A surface that mixes exposed hydrophobic side chains with charged ones sets a binder two tasks at once: it has to cover the greasy parts, and it has to offer partners to any charges it shields from water. That is the problem at this largely helical site on a DUF2383 domain-containing protein from Bacillaceae.

The target's sequence is: MENTVKELNEFLKGHYMAIHGYESLIQHIDNDEVKNAFQSIQQNHKEHASKVAERIQDIGGEPLDGVGVVGSIVETFNNFKDAKMTDEDLINKACEAEDRGIAMSEEVVRGDLDNESLQLIKSILTEDRLHVSELHKLKERH

The starting design, a minibinder of 81 residues, is: SSEAEEVLDFLLNEIKEILDELKEMKDNGDLDEMEALAAEALEEIYKEFEEMKKNGDFSPGTFYDFFQVYEFLDFVRDLIN

Predicted starting complex, target first:
């Protein structure tokens, strides 16, 4: 149970990082079609984060509320980097970040989770993989 | 865990090496504004990682932090090349 809370919080932190990462991308993207896609994906990550946080509460844990101090420092710098990127660069960054997040989340799935938590994460990952497919289509049009 | 401690030690050494280089650049008058900001960020990250090492307590998502810092170090290295 305590290990389950730790695994779910690791998964939750990845979603907070995605939410913040997409906020920076949205603020710097010029193309409206891409901006709308980023907004839609960000909203889906927010929904996933809410579900994972609720699951953590249901099993008696305390959900993380953000990315932490180190994450916040790095995110500030990433905002500077994003301001200097082209739309093509921003789309590529989103693709790479989603691929990496999925790979890290697959390690959580291999962990020792109860069945209900495992099914939640698997359902979320299915949607996250659709985001990767959508981003690749955007990348091809650019 | 033993893996987390090894990665942390590696990152602490890498951060220290870059901070030493940035300090030398500052002393020579060669530090621009972006490099100065990077130095401040790395000093704060170093303090956080030193505390983590001292306490031996790795929070959930520590490997996300390690990866972010690793990428940040690559960025700073390109900046000062």
């Amino acid at each position: 149970m305590e290990n389950t809370v730790k695994e779910l919080n690791e998964f939750l932190k990845g979603h907070y990082m995605a939410i913040h990462g997409y906020e920076s991308l949205i603020q710097h993207i010029d193309n409206d079609e891409v901006k709308n896609a980023f907004q839609s994906i960000q909203q889906n990550h927010k929904e996933h984060a809410s579900k994972v946080a609720e699951r953590i509460q249901d099993i008696g844990g305390e959900p993380l509320d953000g990315v932490g101090v180190v994450g916040s420092i790095v995110e500030t710098f990433n905002n500077f980097k994003d301001a200097k990127m082209t739309d093509e660069d921003l789309i590529n960054k989103a693709c790479e970040a989603e691929d990496r997040g999925i790979a890290m989340s697959e390690e959580v799935v291999r962990g020792d989770l109860d069945n209900e938590s495992l099914q939640l994460i698997k359902s979320i990952l299915t949607e996250d993989r659709l985001h990767v497919s959508e981003l690749h289509k955007l990348k091809e049009r650019h | 865990s033993s893996e987390a401690e090894e990665v942390l030690d590696f990152l602490l050494n890498e951060i220290k090496e870059i901070l030493d280089e940035l300090k030398e650049m500052k002393d020579n008058g060669d530090l621009d504004e972006m490099e100065a900001l990077a130095a401040e960020a790395l000093e704060e990250i170093y303090k956080e990682f030193e505390e983590m090492k001292k306490n031996g307590d790795f929070s959930p998502g520590t490997f996300y932090d390690f990866f972010q810092v690793y990428e940040f170090l690559d960025f700073v290295r390109d900046l000062i090349n």

The binder meets the target with its second and third helices and the loop between them. All the structures and binding effects described here are predictions, and none has been measured. Each variant is built on, and compared with, the best design so far, which I call the parent sequence.

The first mutation is L37E, in helix 2, where the leucine only grazes target F77. Owing to this change, the complex is predicted to strengthen, and L37E enters the parent sequence. The glutamate rests properly against F77. Its methylene groups probably supply the contact while its carboxylate stays in water, a reasonable arrangement at the rim of an interface.

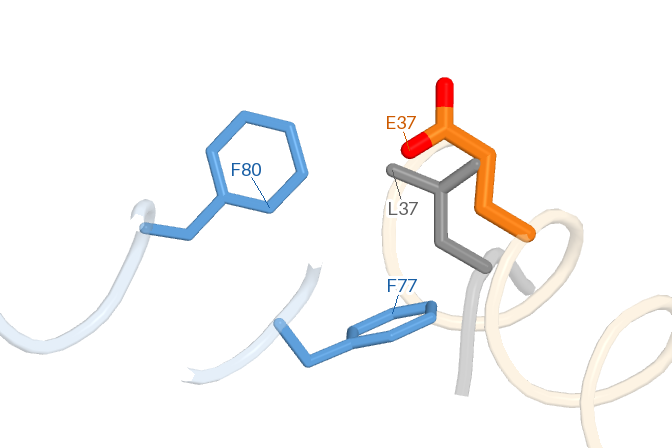
L37E beside target F77 and F80, with the old side chain in gray, the new one in orange and the target's residues in blue. The close-ups each come from a single predicted structure, whose polar contacts are dashed; the text counts only contacts that most of the models share.

E37S/F72Y changes that glutamate together with a helix 3 phenylalanine that lies against target V74 and F77. This variant underperforms the parent sequence in predicted binding and is set aside. S37 makes no lasting contact, Y72 keeps only F77, and binder M34 and A38 lose their hold on that ring. Poorer coverage of F77 is a plausible cause, though the two mutations cannot be judged separately.

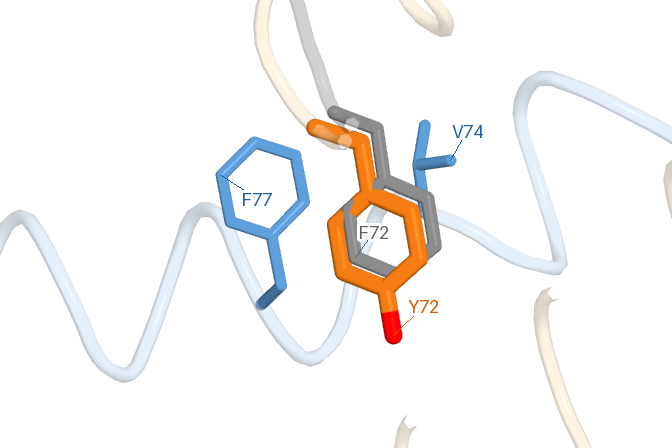
F72Y with target V74 and F77.

Y64T replaces a tyrosine near the start of helix 3 that spreads over target E10, G14, M17 and M104. Here, modelled binding gets better, and the mutation is kept. T64 hydrogen-bonds to target E10 through both its backbone and its hydroxyl, engages the backbone of E10 too, and sits against K13 and M17. Farther off, binder E33 and E37 reach target F80 and binder M34 reaches K81, while binder A41, P60 and F72 let go of F77, K6 and V74, respectively. A small polar residue seems to suit the surroundings of E10 better than a broad ring.

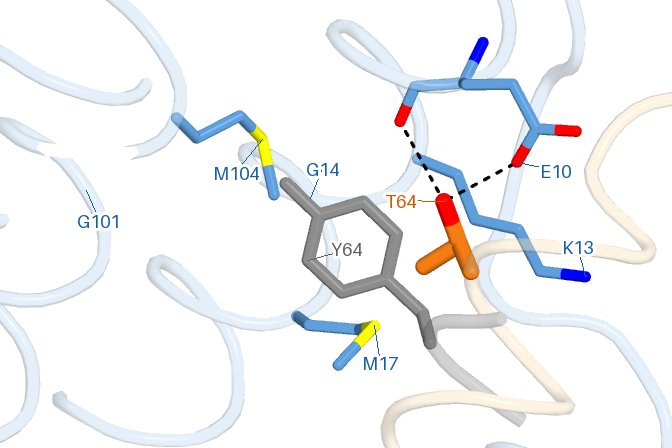
Y64T among target E10, K13, G14, M17 and M104.

I45W puts a tryptophan in helix 2, where the isoleucine touches target I73. The takeaway is that predicted binding deteriorates sharply, so I45 stays. The indole reaches target V70, I73 and V74, and binder F72 regains V74, but the newly acquired contacts with target F80 and K81 disappear. The extra bulk probably shifts the helix, buying local contact at the expense of the wider fit.

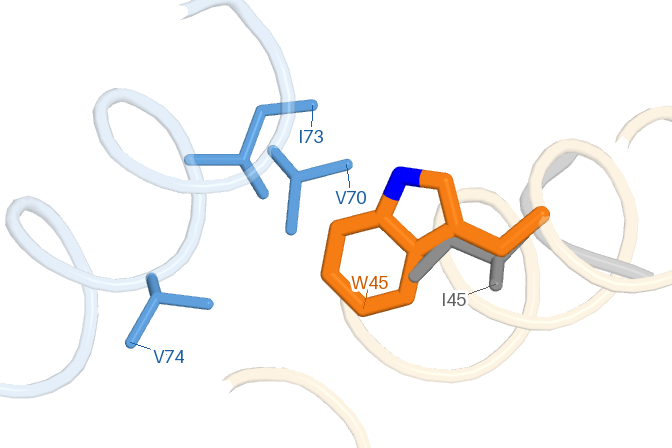
I45W against target V70, I73 and V74, with the old binder laid onto the new pose.

E44R reverses the charge of the neighboring residue, which also leans on target I73. With this mutation, the modelled complex remains about as stable as before, and the parent sequence is unchanged. Arginine touches I73 as glutamate does, suggesting that the aliphatic stem matters more than the charge at its tip.

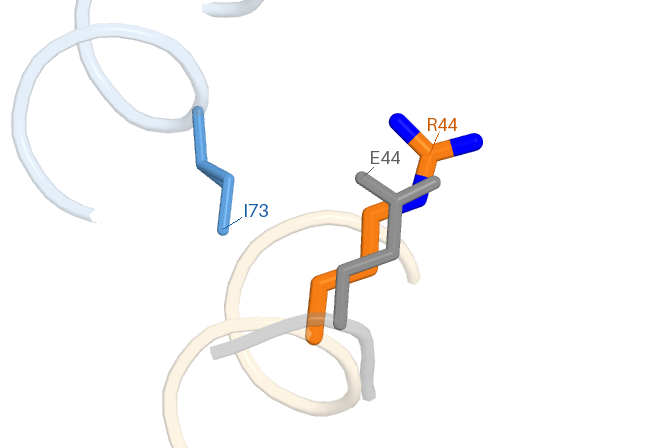
E44R next to target I73.

E37Q swaps an acid for an amide at a position now in contact with target F77 and F80. The variant's computed binding parallels that of the parent sequence, which retains E37. Glutamine touches both rings too, so the earlier gain over leucine probably does not depend on a negative charge.

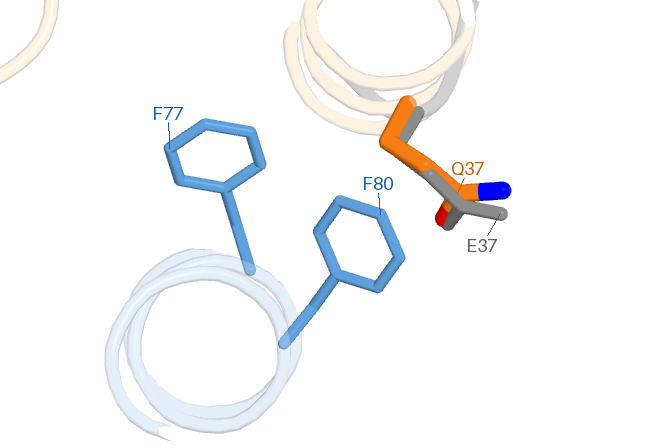
E37Q with target F77 and F80.

G61N adds a side chain to the loop glycine, whose backbone hydrogen-bonds to target K13. In this case, predicted binding gets much worse, and the variant is dropped. Asparagine still touches K13, but without that bond. The backbones of binder T62 and F63 also lose their bonds to target E10, and binder P60 leaves target L64. Glycine may allow a turn, or a close approach, that positions the start of helix 3.

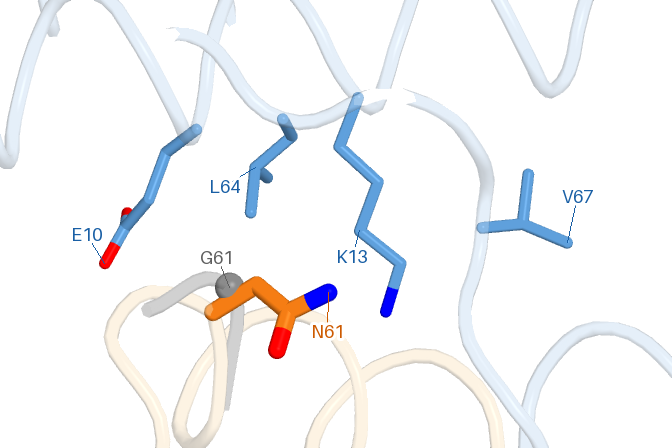
G61N among target E10, K13, L64 and V67.

E33Q neutralizes a helix 2 glutamate that lies against target F80 and forms a salt bridge with K84. The upshot is that predicted binding holds steady, and E33 stays. Glutamine keeps the F80 contact and gives up the bridge. That ion pair apparently contributes little, as is common where water competes for both charges.

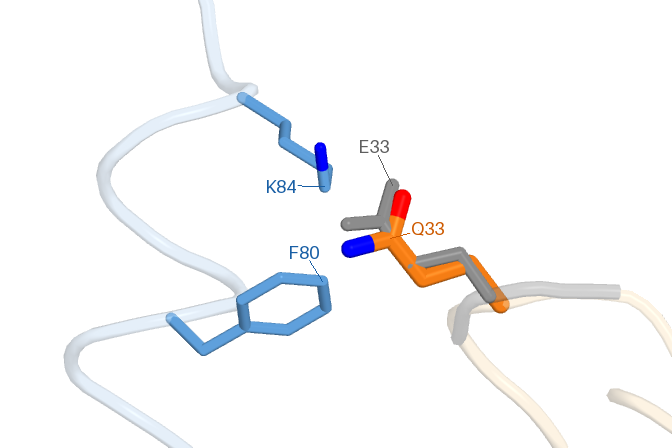
E33Q beside target F80 and K84.

T64H puts an imidazole in place of the threonine that bonds to target E10 and touches K13 and M17. Owing to T64H, the complex is predicted to weaken greatly, so threonine is retained. Histidine still bonds to the backbone of E10 and even reaches target M104, but the other bonds from position 64 are gone, along with those from the backbones of binder T62 and F63. Like the original tyrosine, this ring probably keeps the end of the helix from settling around E10.

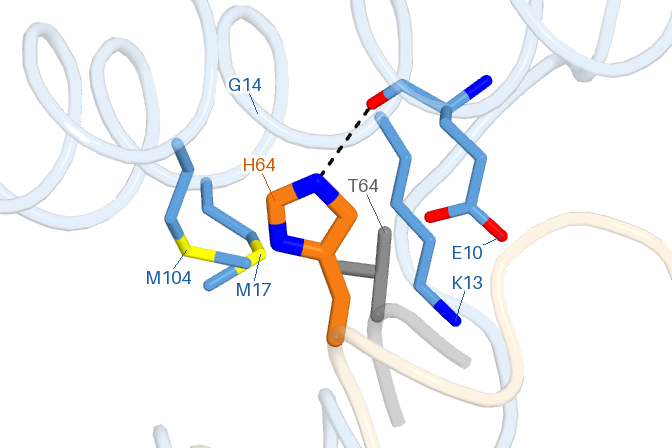
T64H among target E10, K13, G14, M17 and M104.

G61Y returns to the loop glycine and its backbone bond to target K13. This variant underperforms the parent sequence in modelled binding and is not kept. The tyrosine finds target V70 instead, binder P60 loses target L64, and binder T64 loses its bond to the backbone of target E10. Binder T62 now bonds to E10 through its side chain rather than its backbone. As with asparagine, a side chain here seems to disturb the polar network next door.

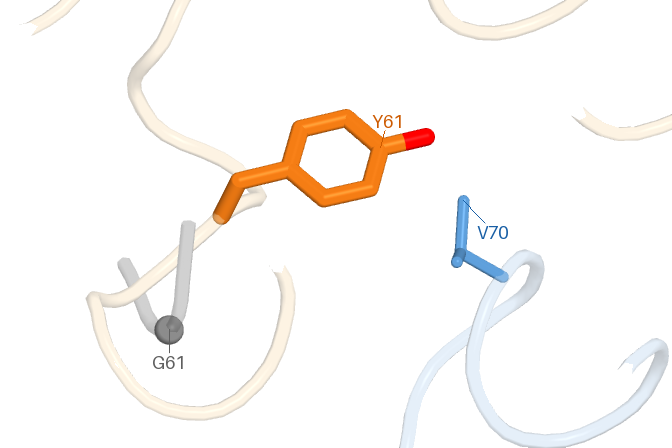
G61Y near target V70, with the old binder laid onto the new pose.

F63D/Q68F alters helix 3, where F63 offers a backbone hydrogen bond to target E10 and Q68 touches target M17 and V74. When it comes to this pair, predicted binding gets better, and both mutations join the parent sequence. D63 keeps the backbone bond and adds a salt bridge to target K6, although it sits close to the like charge of E10. F68 rests on M17 without reaching V74, and binder T64 gives up M17. The gain could come from the ion pair, from the favorable meeting of an aromatic ring with methionine, or from both.

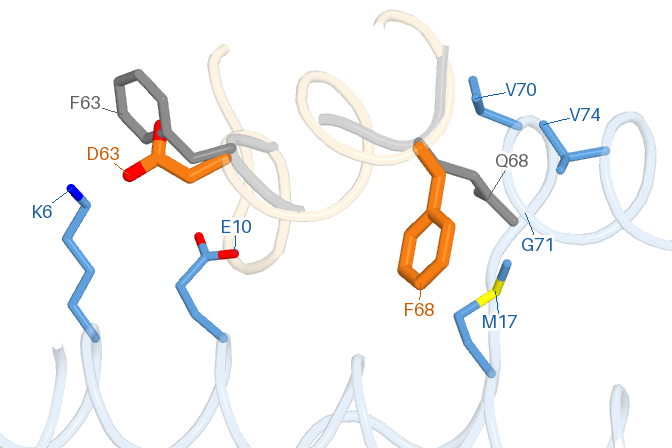
F63D/Q68F with target K6, E10, M17 and V74.

M34V shortens a helix 2 methionine that stretches across target F77, F80, K81 and K84. The takeaway is that computed binding holds steady, leaving M34 in place. Valine keeps only F77 and K84, so the methionine's full reach appears dispensable, perhaps because binder E33 and E37 also cover F80.

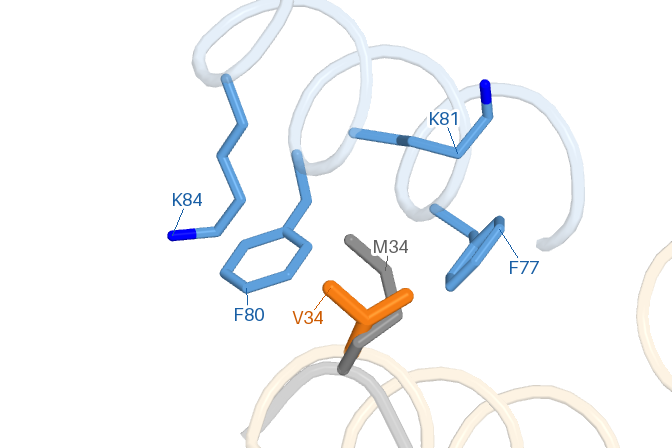
M34V facing target F77, F80, K81 and K84.

D65Q replaces a helix 3 aspartate that forms a salt bridge with target K13 and touches V70. With this mutation, the modelled complex weakens markedly, and the variant is discarded. Glutamine preserves the V70 contact but loses the bridge, and binder D63 loses its own bridge to target K6. The aspartate probably helps hold this whole end of the helix in register.

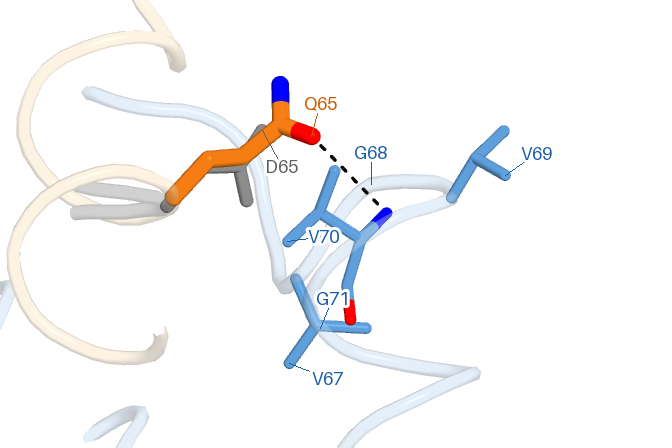
D65Q near target V67, V69 and V70, with the old binder laid onto the new pose.

M34L tries leucine in place of the methionine that contacts target F77, F80, K81 and K84. The variant's predicted binding parallels that of the parent sequence, which keeps methionine. Leucine holds all of those partners except K84. Taken with valine, this suggests that hydrophobic side chains of several shapes will serve here.

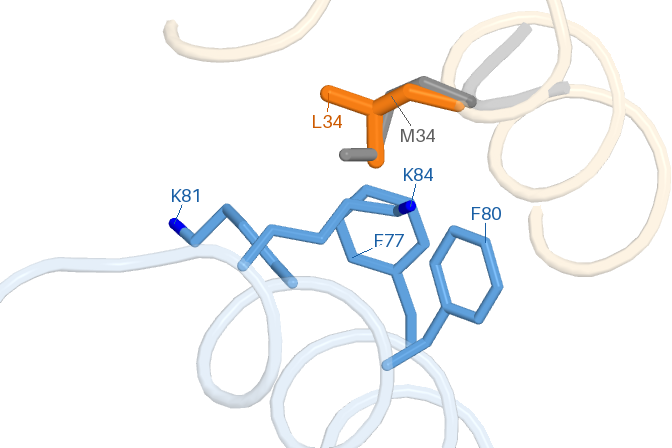
M34L facing target F77, F80, K81 and K84.

D65M exchanges the aspartate that pairs with target K13, beside V70, for a flexible hydrophobic residue. Here, binding is predicted to get far worse, and D65 stays. The variant has no reliably modelled placement on the target, so its contacts cannot be described. Leaving K13 without a countercharge is the likely problem, as with glutamine.

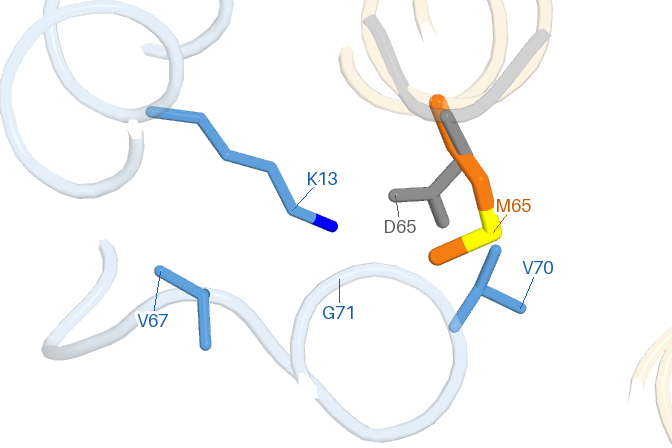
D65M laid onto the earlier design's pose, with target K13, V67, V70 and G71.

E44L makes the glutamate on target I73 fully hydrophobic. The upshot is that expected binding holds steady, and the mutation is not carried forward. Leucine touches I73, as glutamate and arginine do. The position seems indifferent to whether an acidic, basic or nonpolar residue supplies that contact.

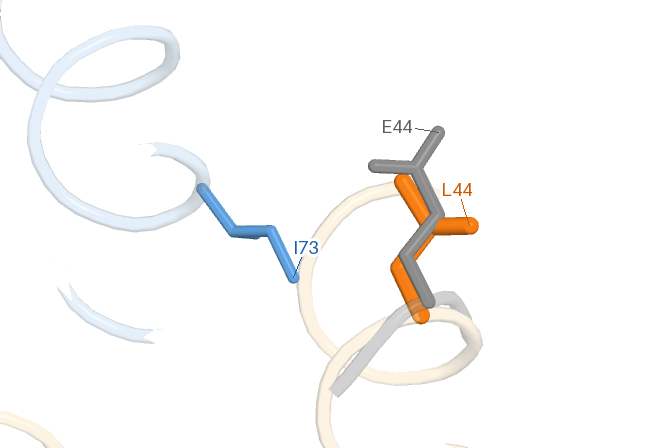
E44L next to target I73.

E48D/F72Y shortens a helix 2 glutamate lying across target V69 and V70, and adds a hydroxyl to the phenylalanine on target F77. Owing to these changes, the complex is predicted to weaken severely, and neither is kept. D48 reaches only V69, while Y72 still touches F77. Lost coverage of V70 may matter, as may the cost of partly burying a hydroxyl. F72Y has now appeared in two poorer variants, but never alone, so its share is unknown.

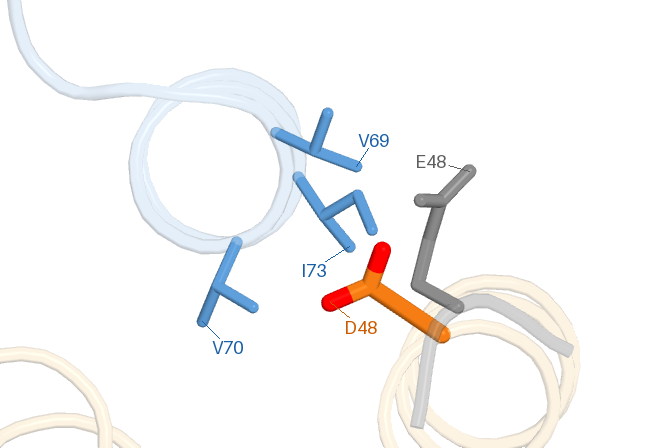
E48D with target V69, V70 and I73.

D65L substitutes leucine, similar in shape but uncharged, for the aspartate that engages target K13 and V70. This variant falls far short of the parent sequence in predicted binding and is set aside. No trustworthy bound arrangement emerges for it. Since glutamine, methionine and leucine all fare badly, the missing carboxylate is the simplest explanation.

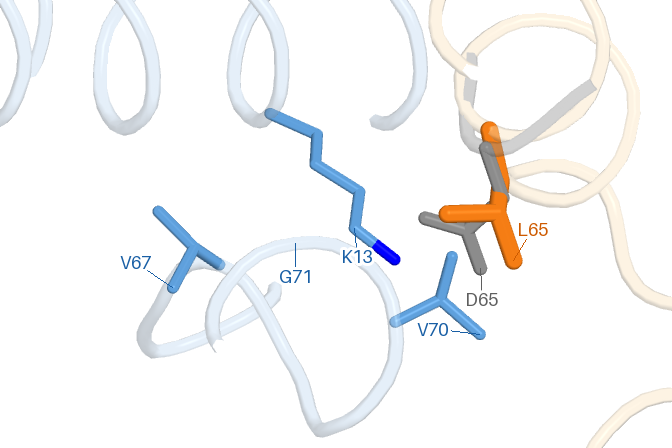
D65L laid onto the earlier design's pose, with target K13, V67, V70 and G71.

A38E introduces a glutamate where a helix 2 alanine sits against target F77. When it comes to A38E, modelled binding gets worse, so alanine remains. Glutamate still touches F77, and the contacts do not explain the loss. One possibility is that this spot leaves a carboxylate less room to reach water than position 37 does.

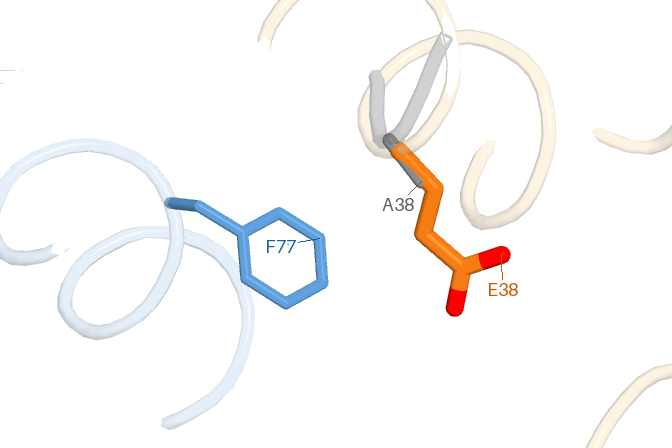
A38E beside target F77.

The best design overall is therefore L37E/F63D/Y64T/Q68F, which is predicted to bind far better than the starting design and has a confidently modelled interface. Its sequence is: SSEAEEVLDFLLNEIKEILDELKEMKDNGDLDEMEAEAAEALEEIYKEFEEMKKNGDFSPGTDTDFFFVYEFLDFVRDLIN

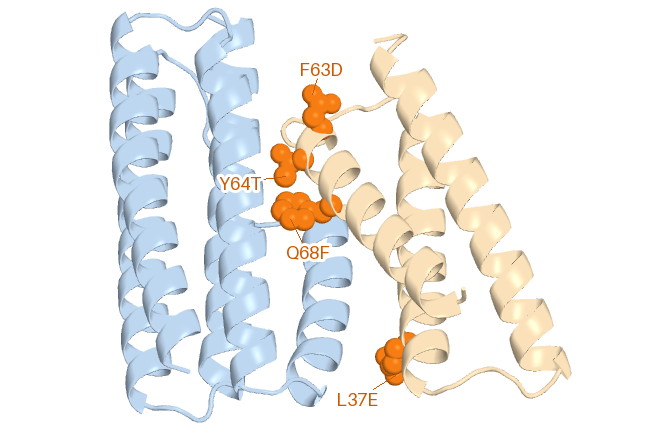
The whole final complex, with the target in pale blue, the binder in pale orange and the side chains that differ from the start as orange spheres.

Against this target, the predictions favor a precise polar anchor next to a broad hydrophobic contact. The anchor is binder positions 61 to 65, where the loop and the first turn of helix 3 present their backbone to target E10. It does best with glycine at 61, a small hydrogen-bonding threonine at 64, and aspartate at 65 to pair with target K13. Aspartate at 63, facing target K6, and phenylalanine at 68, on target M17, are favored as a pair.

Along the hydrophobic stretch from target V69 to F80, the favored binder has a nonpolar residue at 34, a long polar one such as glutamate or glutamine at 37, alanine at 38 and isoleucine at 45. It also retains E48 and F72, though the evidence there comes only from double mutations. Binder F49, F67, E71 and F75 complete the interface, with E71 paired to target R100, but their importance is untested. Position 44 is permissive, and position 33 can do without its charge.

The predictions argue against adding a side chain at 61, placing a ring at 64, removing the charge at 65, or putting tryptophan at 45 or glutamate at 38. A larger residue that touches more of the target is not expected to help if it unseats the contacts around it.